# Exploring a nanobody interface through substitutions

The target is a pyridoxamine 5'-phosphate oxidase family protein.

Target sequence: MALEGAERIDEFISEAKVFFLATVDGDKPKNRPLGFHLLKDGKIYFGVGNFKDVYKQMEANPYVEIVALVETDFLRYYGKAVFEETYDMADAIVAGNEFLQGIYNDETGFKLAIFHLEEATAEIRDITGKINESYNF

Starting nanobody, numbered sequentially along the chain: ELQLVESGGGLVQAGGSLTVSCAASGRTLGIDFMGWSRQAPGKERELVAVINRDGRAFYADTVKGRFTISRDNAKNTLYLQMNSLKPEDTAMYYCAALDEIRGLGVYWGQGTQVTVSG

Backbone model:
Amino acid sequence: MALEGAERIDEFISEAKVFFLATVDGDKPKNRPLGFHLLKDGKIYFGVGNFKDVYKQMEANPYVEIVALVETDFLRYYGKAVFEETYDMADAIVAGNEFLQGIYNDETGFKLAIFHLEEATAEIRDITGKINESYNF
Amino acid sequence: ELQLVESGGGLVQAGGSLTVSCAASGRTLGIDFMGWSRQAPGKERELVAVINRDGRAFYADTVKGRFTISRDNAKNTLYLQMNSLKPEDTAMYYCAALDEIRGLGVYWGQGTQVTVSG
């Protein structure tokens, strides 16, 4: 079921602690480490600041890949990034911490852009590259 | 792990000035936003100021025009210059950093006490 696959992916990312988000910048790949993820209602949510180059790249081309490593096993989680339309989830996350509120607000003009993947595939592979687990969303 | 250590707090007369500092050590790579919050006895912690890597600073209304935040990226040190201090500025001042690589975690220092008399 989609919830069980999402839970497994979220658990894998939590164990890895850091994941890497690959994006397309024109015809060139770009990649950076990130750490925020939140499992909610069977979807895994991620966030980037709307002022970052990664956000602009994803607006221009929404196809992304997330890679995470736990010892010798690795996750490949790829699909179409879909940003929330209303910032409701971002606001809820920000409301929990006055320091985040000082960063993400109308005065600064910085917003936390929350996204999840649709049309997505996840594969957990071992050191030989063999797919040991696979999920579609 | 990222560690933040504040210093420079103390007792100062109303109208006076004081600079507090925060030394960051450990995993400092990828830290974009740093800042200061404060907590007076019996009150909730409140934002004072934030600054990004490029030096763009934002302030709470209660300190605008009196406080200046700055950072020295080469030394991994954050500063808060506090001028025209008022008794209402009395608080424990905490350094903070946003670690986007570690899940939007906000790291806090131990705090340094600022007491404004008179």

All structures and binding outcomes here are computed, not measured.

## 1. What does G35F do in the binder's CDR1?

It comes out far behind in the prediction. The glycine only grazes target F99, and with phenylalanine the binder cannot be placed reliably. There may be too little room for a ring.

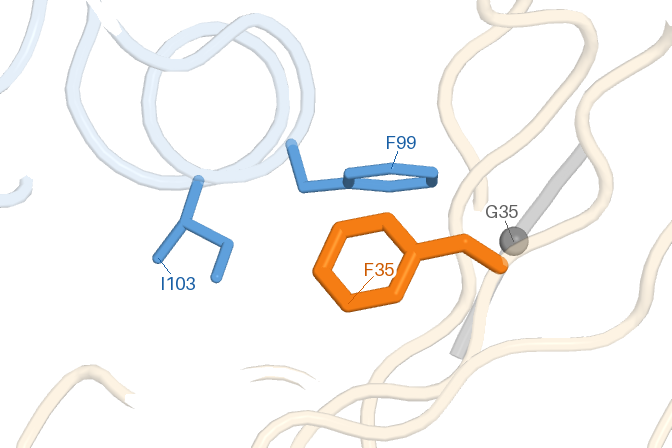
G35F beside target F99 and I103, with the old residue gray, the new one orange and target residues blue. Here and below, any dashes link polar atoms that lie close in one sampled model; a bond that most other predictions lack is treated as absent in the text.

## 2. How does L104A in CDR3 fare?

The prediction puts it behind the starting design, which remains the template. Leucine rests against target F36 and L112, whereas alanine scarcely reaches F36. Shortening the side chain probably leaves this hydrophobic patch poorly covered.

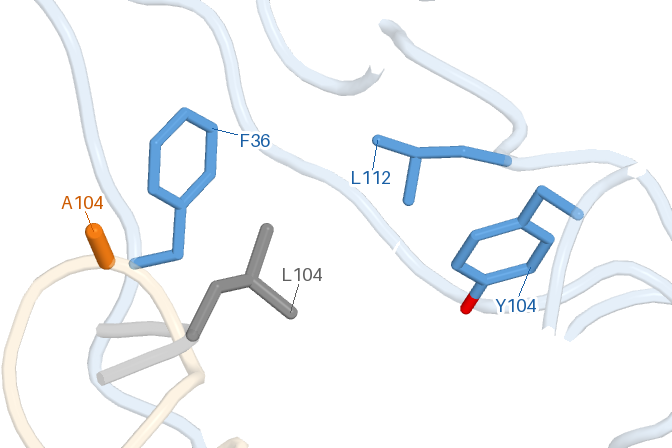
L104A with target F36, Y104 and L112.

## 3. What happens with F33Y in CDR1?

This substitution comes out far behind. Phenylalanine sits against target F51, I103 and F110, while the tyrosine variant has no dependable modelled position. Its added hydroxyl may be hard to bury among these nonpolar side chains.

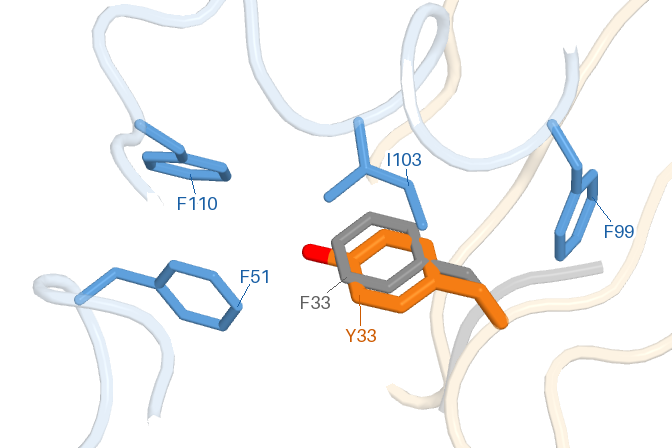
F33Y amid target F51, F99, I103 and F110.

## 4. What comes of pairing R56S with A96M?

The pair comes out about level with the template and is not kept. In CDR2, serine gives up arginine's faint contact with target T108 and F110. In CDR3, methionine meets target F99 as alanine does, though binder W108 loses its contact there.

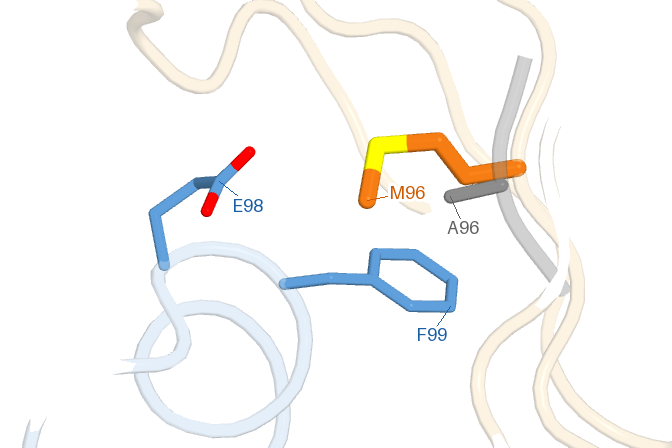
A96M near target E98 and F99.

## 5. How does F33Y fare together with G103A?

The variant lands far behind in the prediction, with no reliable placement. In the template, binder F33 lies against target F51, I103 and F110, and binder G103 brushes target G35 and F36. F33Y alone has the same outcome, so this round says little about the alanine.

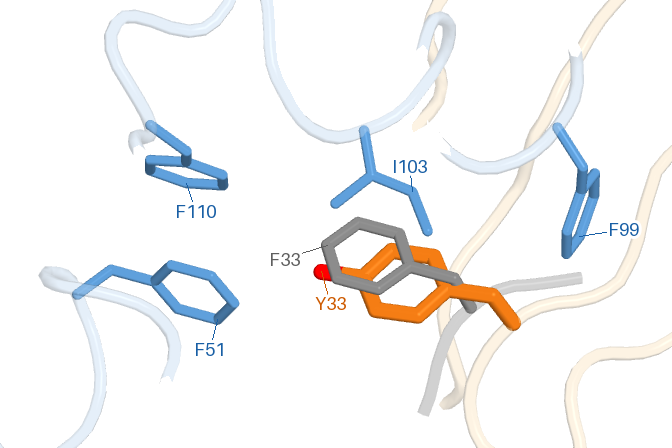
F33Y with target F51, F99, I103 and F110.

## 6. What do R102K and G103F do in CDR3?

Together they come out roughly even, and the template stays. Binder position 102 trades a glancing contact with target K17 for similarly light ones with target G35 and F36. Phenylalanine reaches much further than glycine, meeting target F36, G47, V48 and L112. However, binder E100 loses its backbone hydrogen bond to target G35, which may offset the added packing.

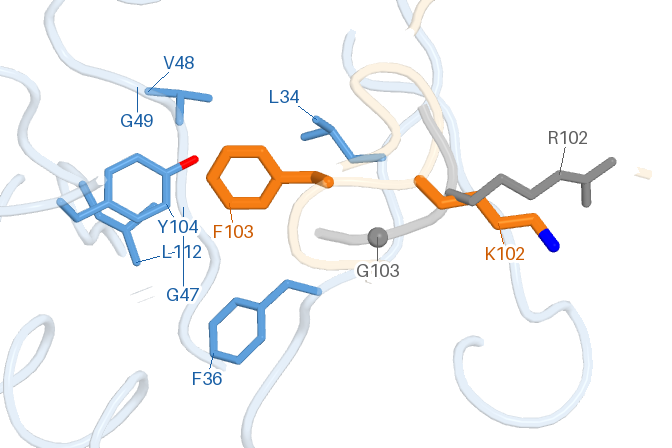
G103F and R102K near target F36, G47, V48 and L112, with the old binder laid onto the new pose.

## 7. What about G103P?

Proline comes out ahead in the prediction and enters the template. Where glycine skims target G35 and F36, proline packs against target L112 and makes a backbone hydrogen bond to target Y104. Neighbouring binder L104 also gains contact with target I93. Proline restricts the backbone, so it may hold CDR3 in a shape suited to this surface.

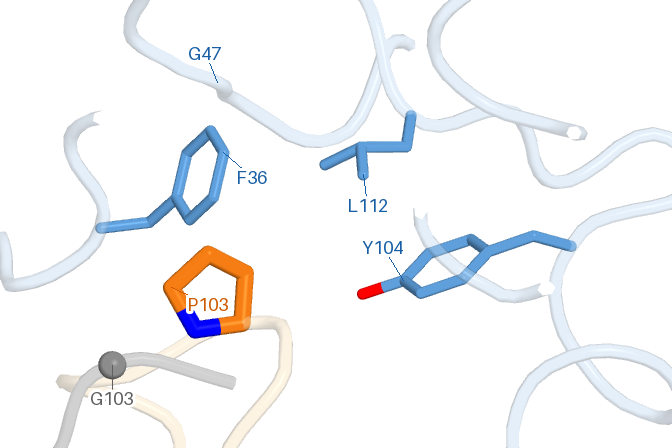
G103P near target F36, Y104 and L112, with the old binder laid onto the new pose.

## 8. How does V50L in CDR2 compare?

It comes out behind the new template. Both side chains touch target F99, G102 and I103, but binder S37 and L47 stop packing against target E98, and binder K64 loses its salt bridge to target E107. The longer leucine may nudge the framework out of position.

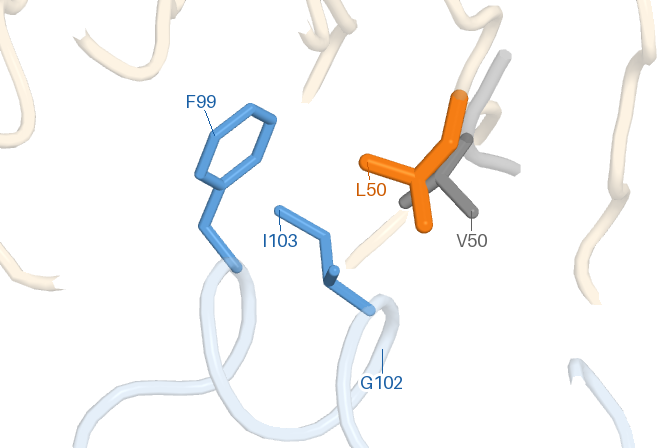
V50L with target F99, G102 and I103.

## 9. What does G35M do in the binder?

The prediction leaves it far behind. Glycine lies just within reach of target F99, and the methionine variant finds no convincing placement. A flexible chain fares like the earlier ring, suggesting that space is the limitation.

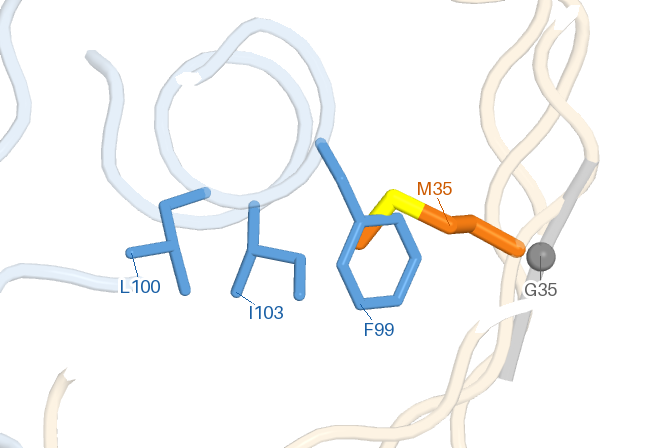
G35M near target F99, L100 and I103, with the variant laid onto the earlier design's pose.

## 10. What follows from combining L98N and L104F?

This CDR3 pair comes out ahead, and both substitutions are carried forward. At binder position 98, asparagine keeps leucine's contact with target I103 and replaces packing against target Y104 with a hydrogen bond. At binder position 104, phenylalanine retains target F36, I93 and L112, loses L100, and adds A90, V94 and I114. Both the polar bond and the fuller hydrophobic coverage could help, but this round cannot separate them.

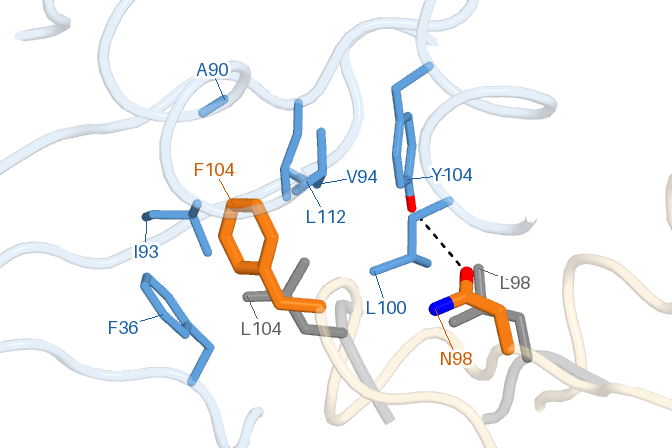
L104F and L98N with target F36, A90, I93, V94, Y104 and L112.

## 11. Where does N98D leave the design?

It falls behind in the prediction. Aspartate loses asparagine's hydrogen bond to target Y104 and its contact with I103, merely grazing target F99. The two side chains are similar in size, so the likely cost is placing a charge in largely nonpolar surroundings.

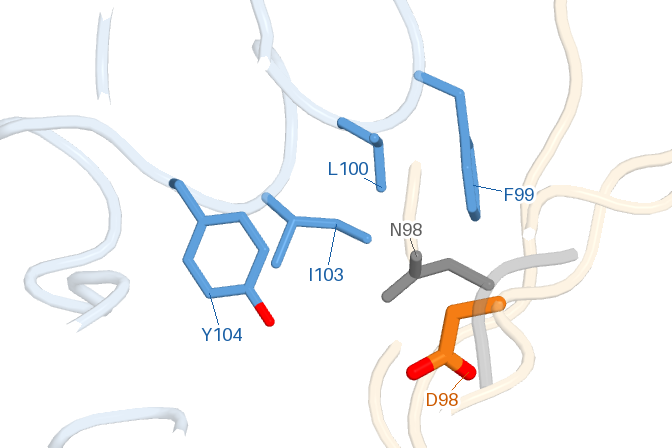
N98D among target F99, L100, I103 and Y104.

## 12. And N98F?

Phenylalanine comes out far behind the template. It contacts target L100, I103 and Y104 but cannot make asparagine's side-chain hydrogen bond. Binder V50 also loses target I103, and binder N52 loses target F110. The ring may be too bulky, disturbing the fit of CDR2.

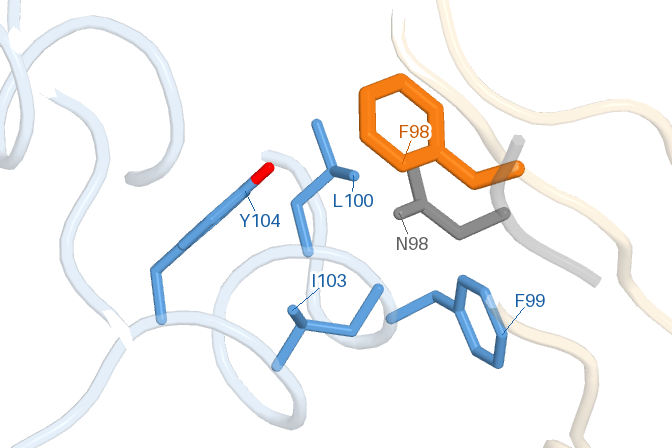
N98F among target F99, L100, I103 and Y104.

## 13. What is the effect of A96F?

In the prediction, it ends up far behind. Alanine rests on target F99, whereas the phenylalanine variant gives no trustworthy arrangement. Since methionine is tolerated here alongside R56S, the difficulty may be the ring's rigid breadth.

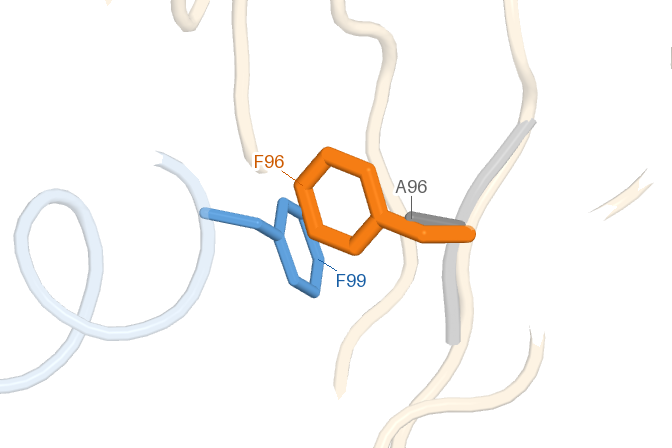
A96F beside target F99, with the variant laid onto the earlier design's pose.

## 14. How does the design respond to F33V?

It comes out far behind. Of phenylalanine's target partners F51, I103 and F110, valine keeps only I103. Taken with F33Y, this suggests a site that needs both the reach of a ring and a nonpolar tip.

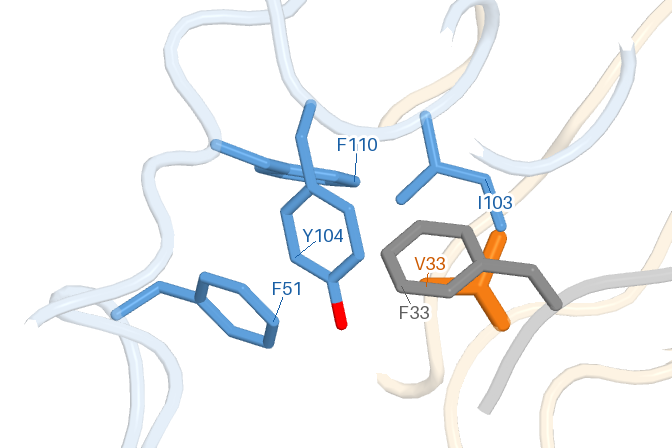
F33V with target F51, I103, Y104 and F110.

## 15. What does G105K do in CDR3?

Lysine comes out ahead in the prediction and joins the template. Glycine brushes target L100, while lysine has no consistent target partner. Elsewhere, binder V50 regains target G102, binder N98 shifts its packing from target I103 to F99, and other contacts disappear. These changes do not clearly explain the gain.

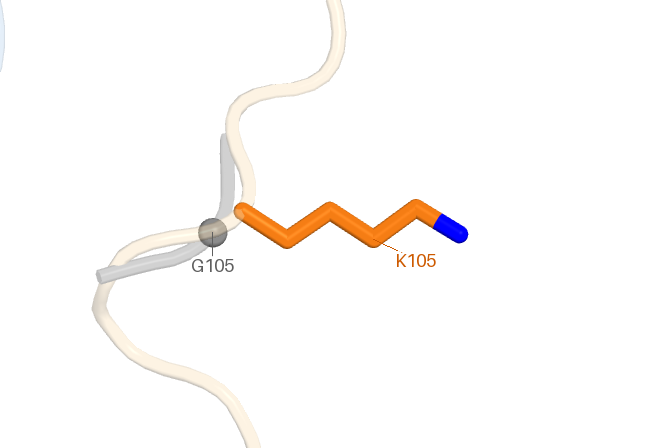
G105K, with no target residue close enough to be drawn.

## 16. What happens with V106A in CDR3?

The prediction is essentially unchanged, and the template keeps valine. Alanine still touches target F99 and L100, so the branched side chain seems dispensable. Binder N98 loses target F99 and binder E100 loses its salt bridge to target K52, without an evident net cost.

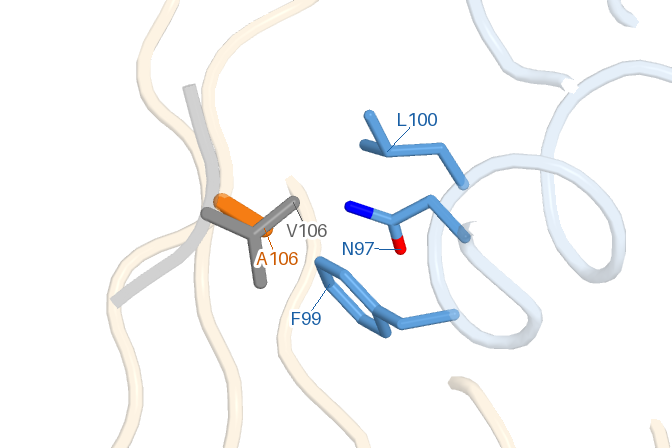
V106A beside target N97, F99 and L100.

## Which design comes out best overall?

The template from round 15 carries L98N, G103P, L104F and G105K, all in CDR3, and comes out far ahead of the start, with a confidently predicted interface.

Final sequence: ELQLVESGGGLVQAGGSLTVSCAASGRTLGIDFMGWSRQAPGKERELVAVINRDGRAFYADTVKGRFTISRDNAKNTLYLQMNSLKPEDTAMYYCAANDEIRPFKVYWGQGTQVTVSG

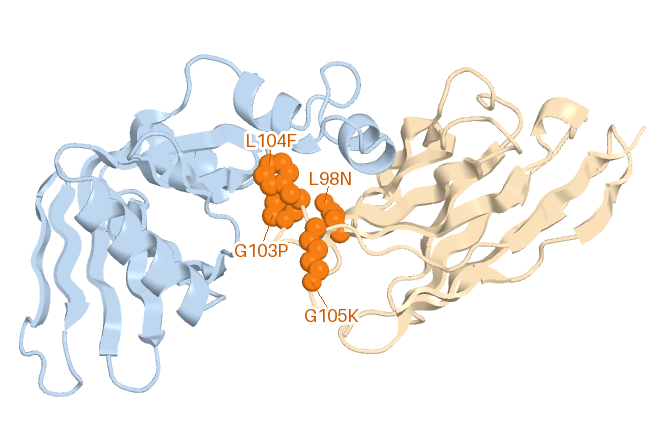
The whole final complex, with the target pale blue, the binder pale orange and side chains that differ from the start as orange spheres.

## What does this target want from a binder?

The predictions favor well-fitted hydrophobic side chains on two patches. Binder F33 covers target F51, I103 and F110, where neither tyrosine nor valine can replace it. Binder position 104 needs a large nonpolar residue for the patch around target F36, I93 and L112. Phenylalanine there is favored together with a neutral asparagine at 98, which hydrogen bonds to target Y104. Proline at binder position 103 may shape the loop, while lysine at 105 helps for unclear reasons.

The modelled interface also includes salt bridges from binder D32 and E100 to target K52, binder R45 to target E98, and binder K64 to target E107, though no round substitutes these residues.

Near target F99 and I103, the predictions favor keeping the binder compact, with glycine at 35, valine at 50 and alanine at 96, where methionine also appears tolerable. They argue against bulk at 35, leucine at 50, phenylalanine at 96 or 98, and a negative charge at 98.